A binder for this site on the response regulator SirA, from Alteromonadaceae, has to handle grease and charge in the same small space. Leucines, a methionine and a proline offer nonpolar surface, but lysines and an aspartate sit right beside them. Covering the nonpolar patch can pull those charged groups away from water, which costs energy unless they find new partners.

The target sequence is: MSHKIDARGLKCPMPLLKLKLAVKKCQSGDNISLLVSDPASSIDVRRWANKMGYIVDTVKIDQTQTQIFVQI

The starting design, an 84-residue minibinder, is: SLRRRKRRILRRYIRQLRRLVRKHRASASQASNLELLFKNVVEGDYDEELVERVLAQVSPGLRRDVRRLIRRLKRAVRRAKAES

Predicted complex (target, then binder):
Amino acid sequence: MSHKIDARGLKCPMPLLKLKLAVKKCQSGDNISLLVSDPASSIDVRRWANKMGYIVDTVKIDQTQTQIFVQI
Amino acid sequence: SLRRRKRRILRRYIRQLRRLVRKHRASASQASNLELLFKNVVEGDYDEELVERVLAQVSPGLRRDVRRLIRRLKRAVRRAKAES
Repeated sequence: MSHKIDARGLKCPMPLLKLKLAVKKCQSGDNISLLVSDPASSIDVRRWANKMGYIVDTVKIDQTQTQIFVQI
Repeated sequence: SLRRRKRRILRRYIRQLRRLVRKHRASASQASNLELLFKNVVEGDYDEELVERVLAQVSPGLRRDVRRLIRRLKRAVRRAKAES
């Protein structure tokens, strides 16, 4: 199952809070796509995802927007 | 059910949160952020560092009042879990 979260305009740690709520609804093998515009949020999410053992990948869309993919 | 009880608890504490937001004249953005934090406390795995990072974004008076309200929220959630 794939979940999409738009967290553009939110400052750290708010994108992480949105991500954590989405994860509670996920099963193993689900993917979450998180869109952020705050550079600190990418770091925040990567750190948390690594701690939890999730696979994380990021794709910079432009100078301000980053798409973060999290595999549960 | 635990899900129904959590939803009921969240509604009760969101009402109280909204009164604090009005009292302290917090912005719509700050109110939205605090509501999201309450959802995390009710539904999810949270830690105290994350709670304090969110609270650091609001005035000291609001921070103190919300911190007290979160303590009560945590107790209510713990009780609901114990009863299920």

Every structure and every change in binding described here is a prediction, with no measurement behind it. The binder meets the target with its second and third helices and the loop between them. Each new design adds mutations to the running best and is compared with it.

What happens when L50E puts an acid in place of a leucine? Leu50, in the binder's third helix, rests against the target's Pro13, Leu17 and Lys20. Computed binding goes up, and this design becomes the running best. Glu50 still covers Pro13 and Leu17 and now forms a salt bridge with Lys20, so its carbon stem and charged tip probably both earn their place. Elsewhere, binder Asp45 pairs with target Lys24, while binder Leu36 loses touch with Leu17.

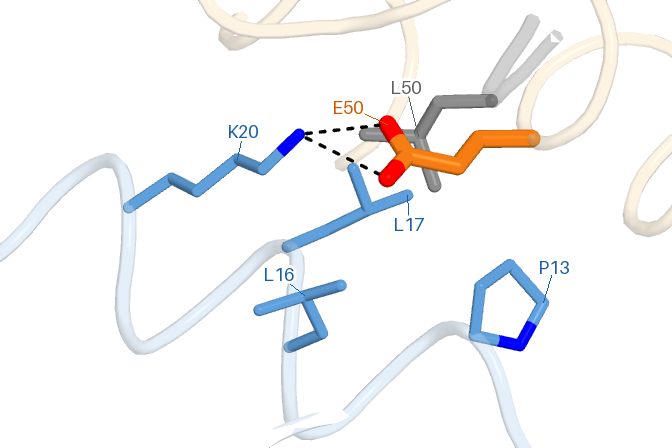
L50E beside target Pro13, Leu16, Leu17 and Lys20, with the old side chain in gray, the new one in orange and target residues in blue. Each close-up shows one of several predicted models, with close polar atoms joined by dashes; some don't hold up in repeat predictions, and the text doesn't count them.

How do L36V and D47E work together? Leu36, in the second helix, now lies against target Met14, Lys18 and Leu21, and the loop's Asp47 only grazes Lys20. The pair is predicted to stabilize the complex, and both mutations join the running best. Val36 keeps Met14 and Lys18 but trades Leu21 for Leu17, while binder Glu43 eases off Leu21. Glu47 stays peripheral, so a snugger valine is a plausible explanation, though neither mutation is tested alone.

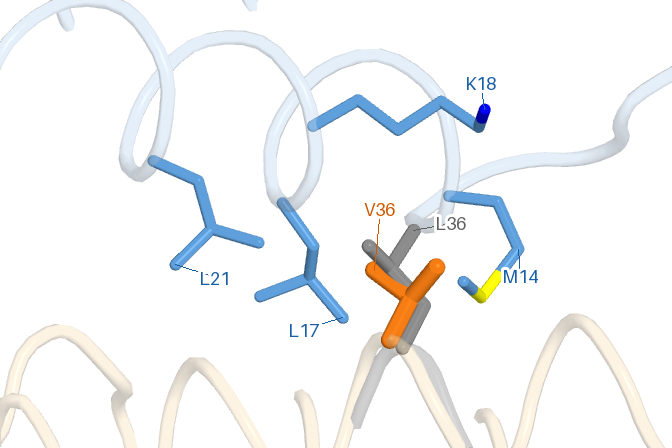
L36V with target Met14, Leu17, Lys18 and Leu21.

What about E47R with R53K? Glu47 is hardly in contact with target Lys20, whereas Arg53, in the third helix, lies on Pro13 and forms a salt bridge with Asp44. Computed binding holds about steady, and neither mutation is kept. Lys53 retains Pro13 without the bridge, and Arg47 sits near the like charge of target Lys51. Both look costly on paper, but these charges may be well screened by water.

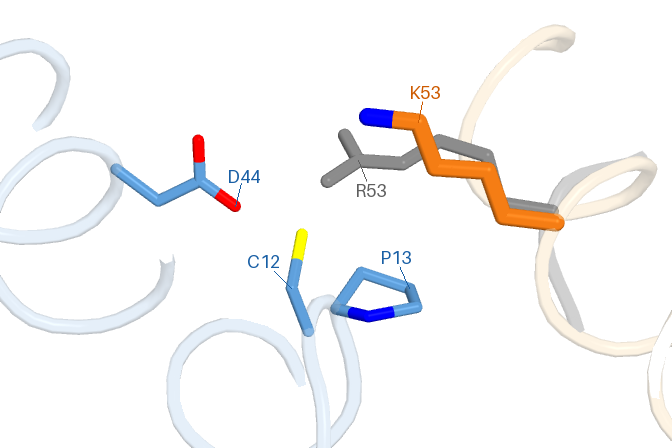
R53K with target Cys12, Pro13 and Asp44.

Does N33D, which swaps an amide for an acid, make a difference? Asn33, in the second helix, leans on target Met14. The predicted stability of the complex hardly moves. Asp33 makes the same contact, although binder Val54 slips off Met14. The two side chains are nearly the same shape, which may matter more here than charge.

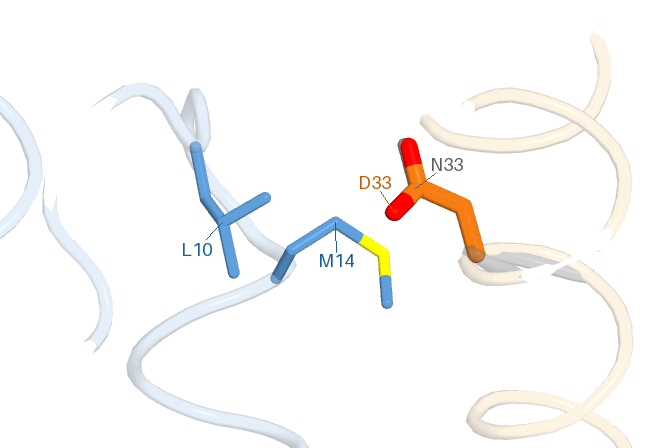
N33D with target Leu10 and Met14.

What does the nonpolar mutation E43L do? Glu43, in the second helix, just brushes target Leu21 and Lys24. Computed binding is essentially unchanged. Leu43 does settle against Lys24, but a contact this close to the rim probably buries too little to count.

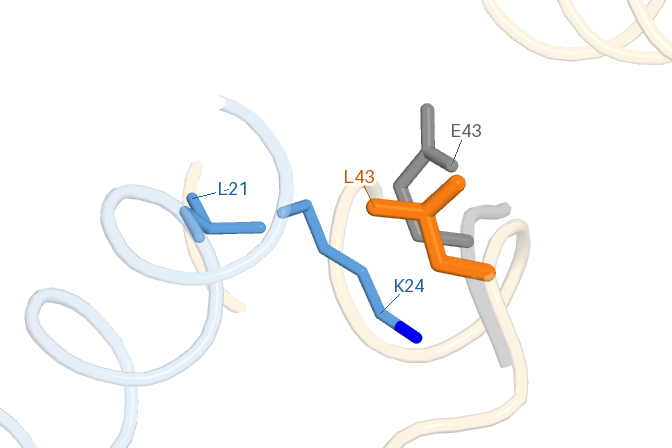
E43L with target Leu21 and Lys24.

How does the interface respond to the rings of N40H and R53Y? Asn40, in the second helix, hydrogen bonds to the backbone of target Leu17 and nestles against Leu17 and Leu21. Arg53 contacts Pro13 and Asp44. Computed binding falls sharply, and no reliable bound arrangement emerges, so new contacts cannot be read. Losing the close fit and hydrogen bond of Asn40 is a reasonable suspect, but the bulky tyrosine could also be responsible.

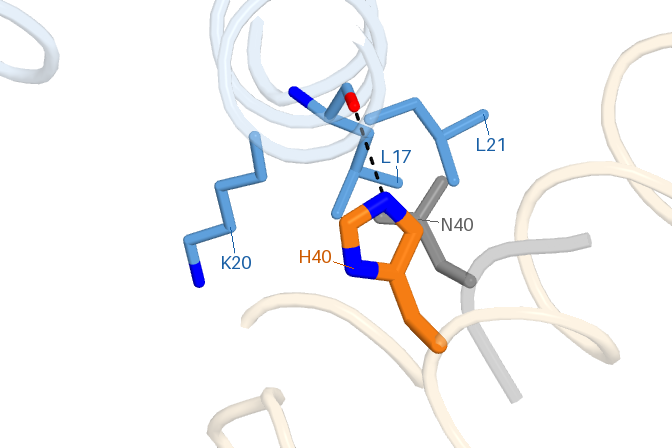
N40H with target Leu17, Lys20 and Leu21.

What if V54K brings a positive charge to the third helix? Val54 sits against target Pro13 and Met14. This single mutation is predicted to destabilize the complex severely, and the binder's placement becomes uncertain. The likely trouble is that a long, charged side chain lands in a tight nonpolar space with nothing to neutralize it.

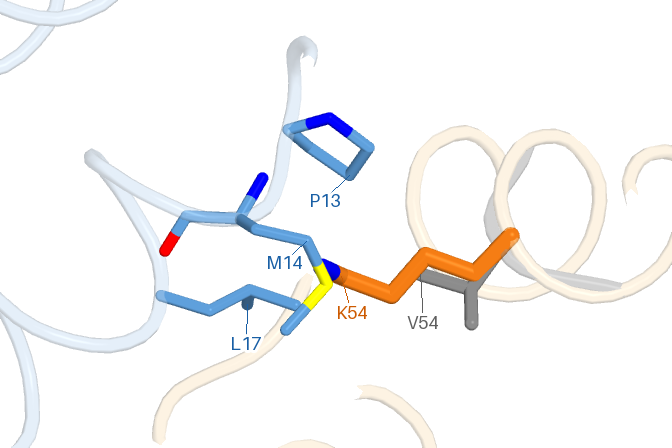
V54K, laid onto the earlier design's pose, with target Pro13, Met14 and Leu17.

Where do K39S and Y46K lead? Lys39, in the second helix, lies along target Leu21, and the loop's Tyr46 makes only glancing contact with Lys20. Computed binding drops a long way. Ser39 still touches Leu21, and Lys46 makes a backbone hydrogen bond to Lys20, but binder Val36, Asp45 and Val54 lose their packing against Leu17, Lys20 and Met14, respectively. Such scattered losses suggest a shifted binder, perhaps because the tyrosine supports the loop, though the two mutations cannot be separated.

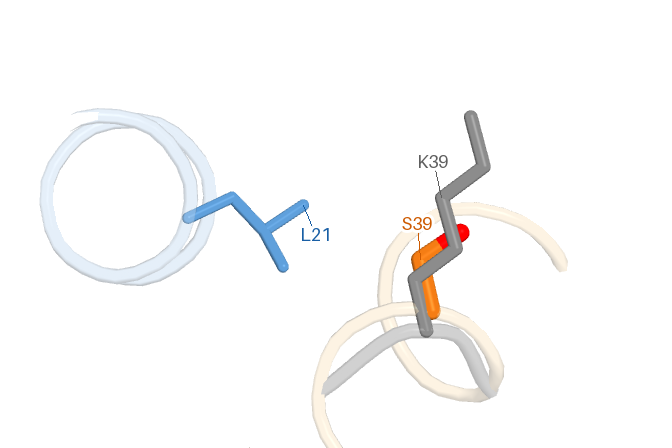
K39S with target Leu21.

What comes of making the third helix greasier with E50F and Q57L? Glu50 covers target Pro13 and Leu17 and pairs with Lys20, while Gln57 hydrogen bonds to the backbone of Cys12. The predicted result is a much less stable complex. Phe50 keeps the nonpolar contacts and adds Leu16, but the salt bridge is gone, and Leu57 finds no lasting partner. Binder Asp45 trades packing on Lys20 for a backbone hydrogen bond. The extra nonpolar surface apparently cannot repay the lost polar interactions.

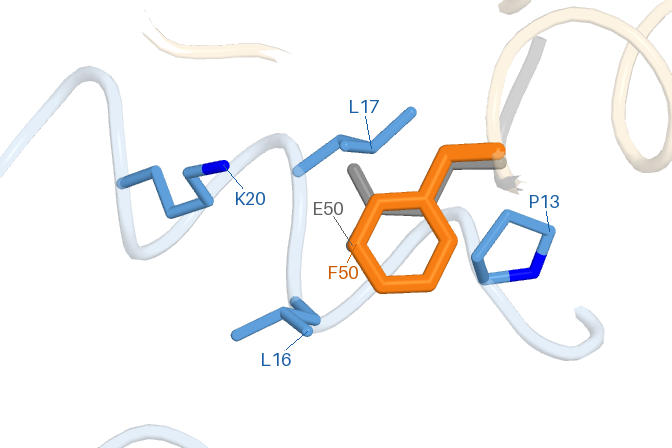
E50F with target Pro13, Leu16, Leu17 and Lys20.

How does L37H play out? Leu37, in the second helix, scarcely reaches target Leu17. Computed binding goes down steeply. His37 is just as distant, yet binder Asn40 loses its packing on Leu17 and Val54 its packing on Met14, while Glu47 gains a salt bridge with target Lys51. The contacts at position 37 do not explain the drop. The leucine may help hold the binder's own helices in position.

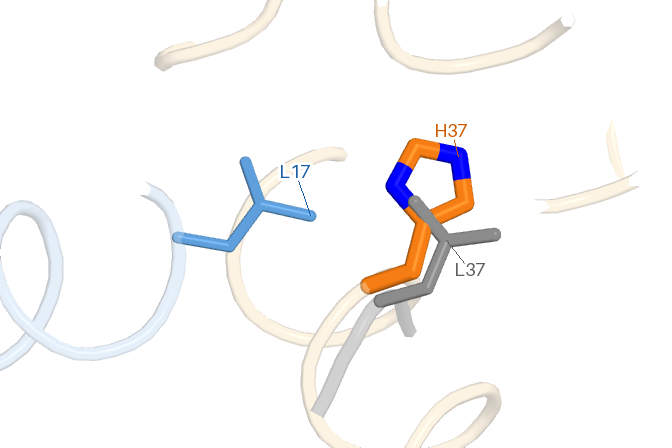
L37H with target Leu17.

What is the effect of removing one aromatic with Y46E and adding another with V54W? Tyr46 skims target Lys20, and Val54 touches Pro13 and Met14. Together the mutations are predicted to destabilize the complex greatly. Glu46 remains marginal and Trp54 keeps the valine's partners, but binder Val36 loses Lys18, and Asp45 again swaps packing on Lys20 for a backbone hydrogen bond. The tryptophan may wedge the surfaces apart, or the loop may miss its tyrosine, which was also replaced in an earlier large drop.

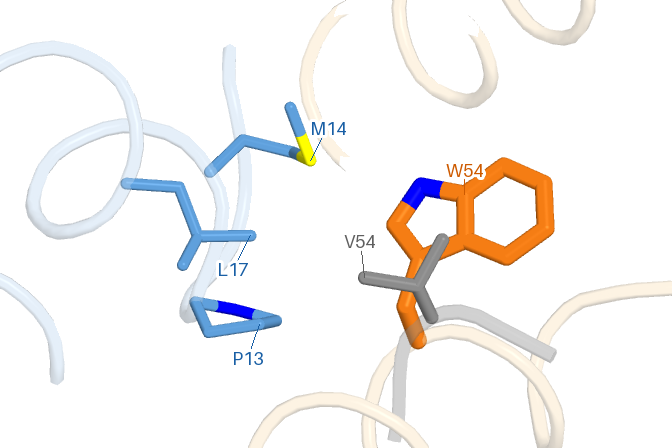
V54W with target Pro13, Met14 and Leu17.

Does the extra carbon of V36I matter? Val36 contacts target Met14, Leu17 and Lys18. Computed binding stays roughly level, so valine remains. Ile36 holds Met14 and Lys18 but not Leu17, and binder Val54 loses Met14. A similar branched, nonpolar side chain seems to serve about equally well.

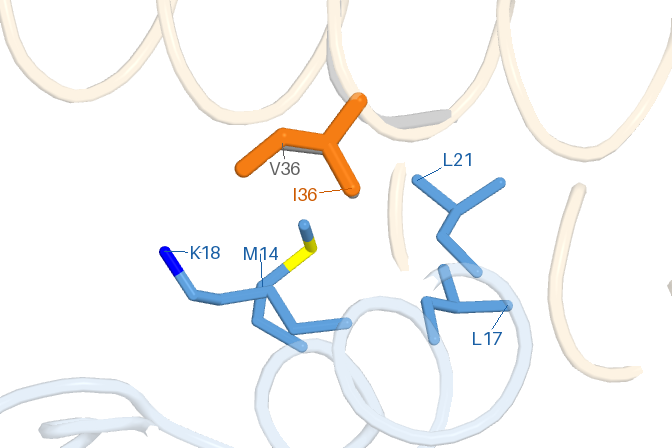
V36I with target Met14, Leu17, Lys18 and Leu21.

What follows when N33D is combined with the charge reversal R53D? Asn33 touches target Met14, and Arg53 has both Pro13 and the salt bridge to Asp44. The complex is predicted to be about as stable as before. Asp33 stays on Met14, and Asp53 stays on Pro13 with no bridge. Since N33D alone changes little, and the earlier Lys53 design also managed without the bridge, that ion pair probably contributes little.

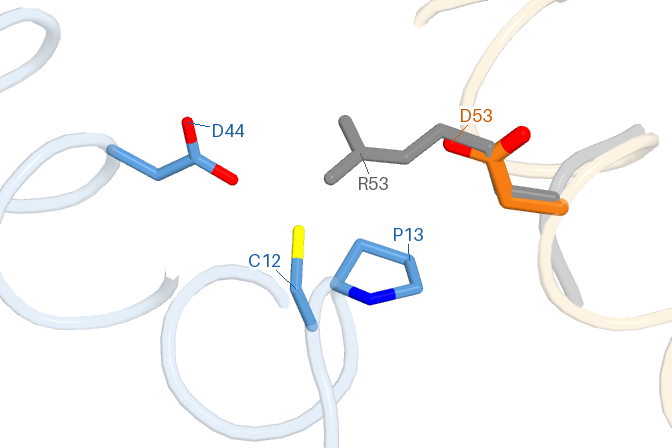
R53D with target Cys12, Pro13 and Asp44.

How does an acid fare in the second helix, as V36E? The valine it replaces sits among target Met14, Leu17 and Lys18. Computed binding goes down. Glu36 forms a salt bridge with Lys18 and touches Met14 and Leu21, but not Leu17, and binder Glu43 returns to Leu21. Isoleucine gives up Leu17 without a clear penalty, so the likelier cost is taking a carboxylate out of water in nonpolar surroundings.

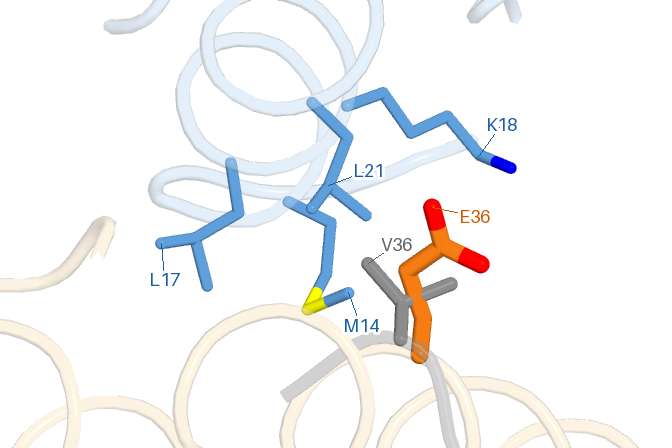
V36E with target Met14, Leu17, Lys18 and Leu21.

What does E50H reveal about position 50? Glu50 spans target Pro13 and Leu17 and reaches the charge of Lys20. The mutation is predicted to destabilize the complex. His50 keeps only Pro13, binder Val54 loses Met14, and Asp45 takes up a salt bridge with Lys20, evidently without making up the difference. Of the residues tried here, only glutamate combines nonpolar packing with a matching charge, which likely explains its advantage.

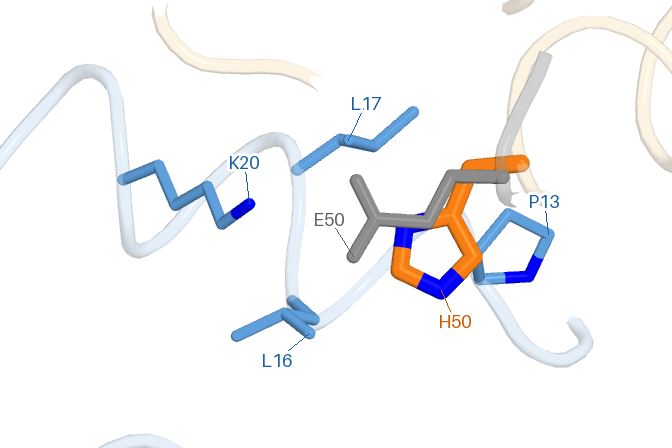
E50H with target Pro13, Leu16, Leu17 and Lys20.

How do K39R and E43M compare with the residues they replace? Lys39 rests on target Leu21, and Glu43 sits at the fringe of Leu21 and Lys24. There is no clear change in computed binding. Arg39 takes over the Leu21 contact, and Met43 is as loosely engaged as the glutamate, so the target probably sees much the same surface.

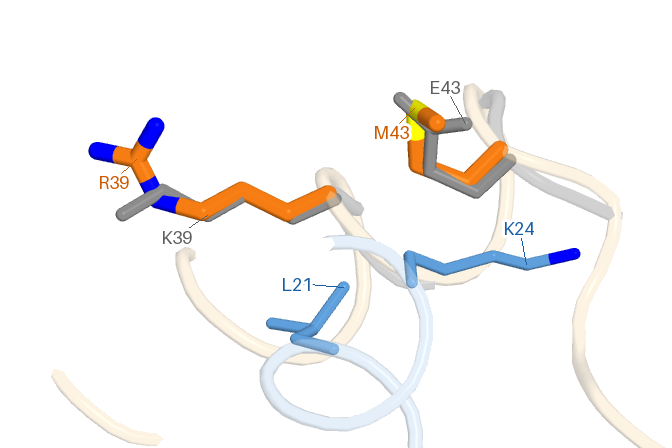
K39R and E43M with target Leu21 and Lys24.

What happens when E43A trims that side chain to a methyl group? Glu43 has only faint contact with target Leu21 and Lys24. Predicted stability stays about where it was. Ala43 barely reaches Lys24. With glutamate, leucine, methionine and alanine all giving similar results, this position appears to carry little of the interface.

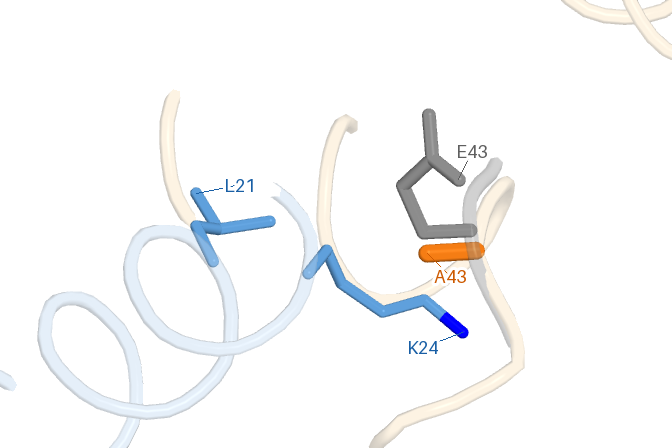
E43A with target Leu21 and Lys24.

And K39T together with R53K? Lys39 contacts target Leu21, while Arg53 contacts Pro13 and pairs with Asp44. Computed binding neither rises nor falls appreciably. Thr39 keeps Leu21 and Lys53 keeps Pro13, though the bridge goes and binder Val36 and Val54 lose Leu17 and Met14, respectively. Position 39 apparently accepts a short side chain, which shifts suspicion for the earlier K39S and Y46K result toward the tyrosine's loss.

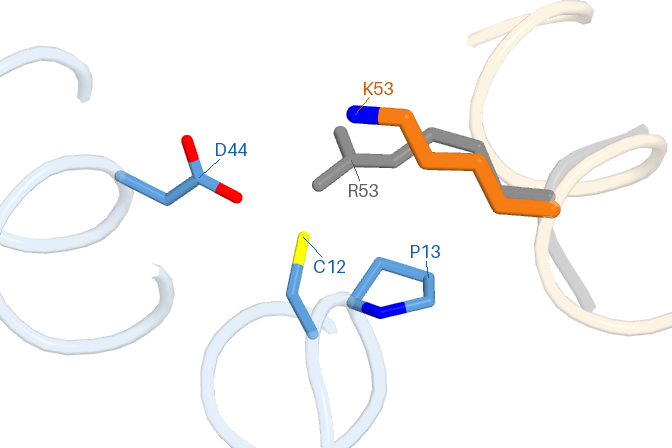
R53K with target Cys12, Pro13 and Asp44.

The best design overall carries L50E, L36V and D47E. Its interface is confidently modelled, and its computed binding is far above that of the starting design.

Its sequence is: SLRRRKRRILRRYIRQLRRLVRKHRASASQASNLEVLFKNVVEGDYEEEEVERVLAQVSPGLRRDVRRLIRRLKRAVRRAKAES

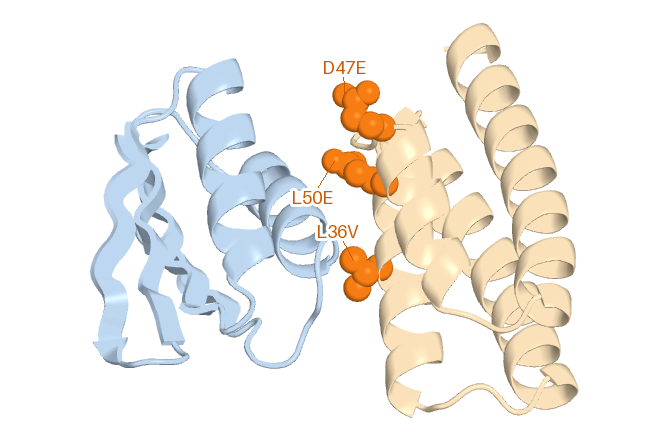
The whole final complex, with the target in pale blue, the binder in pale orange and the side chains that differ from the start as orange spheres.

For this target, the predictions favor compact nonpolar side chains over Pro13, Met14 and Leu17, with acids reaching for the lysines alongside. On the binder, that means valine or isoleucine at 36, valine at 54, and above all glutamate at 50, where it can both pack and pair with target Lys20. The binder's Asp45 adds a salt bridge to Lys24. Its Asn40 and Gln57, which hydrogen bond to the target's backbone, look worth keeping, as does Tyr46, although each is changed only alongside another mutation. Leu37 also appears important despite hardly touching the target.

Binder positions 33, 39, 43, 47 and 53 seem more forgiving. The predictions argue against an acid at 36, a lysine at 54 and histidine at 37 or 50, and less certainly against large aromatics at 50 or 54. A new salt bridge seems to pay only where the charge can reach its partner without spoiling the nonpolar fit.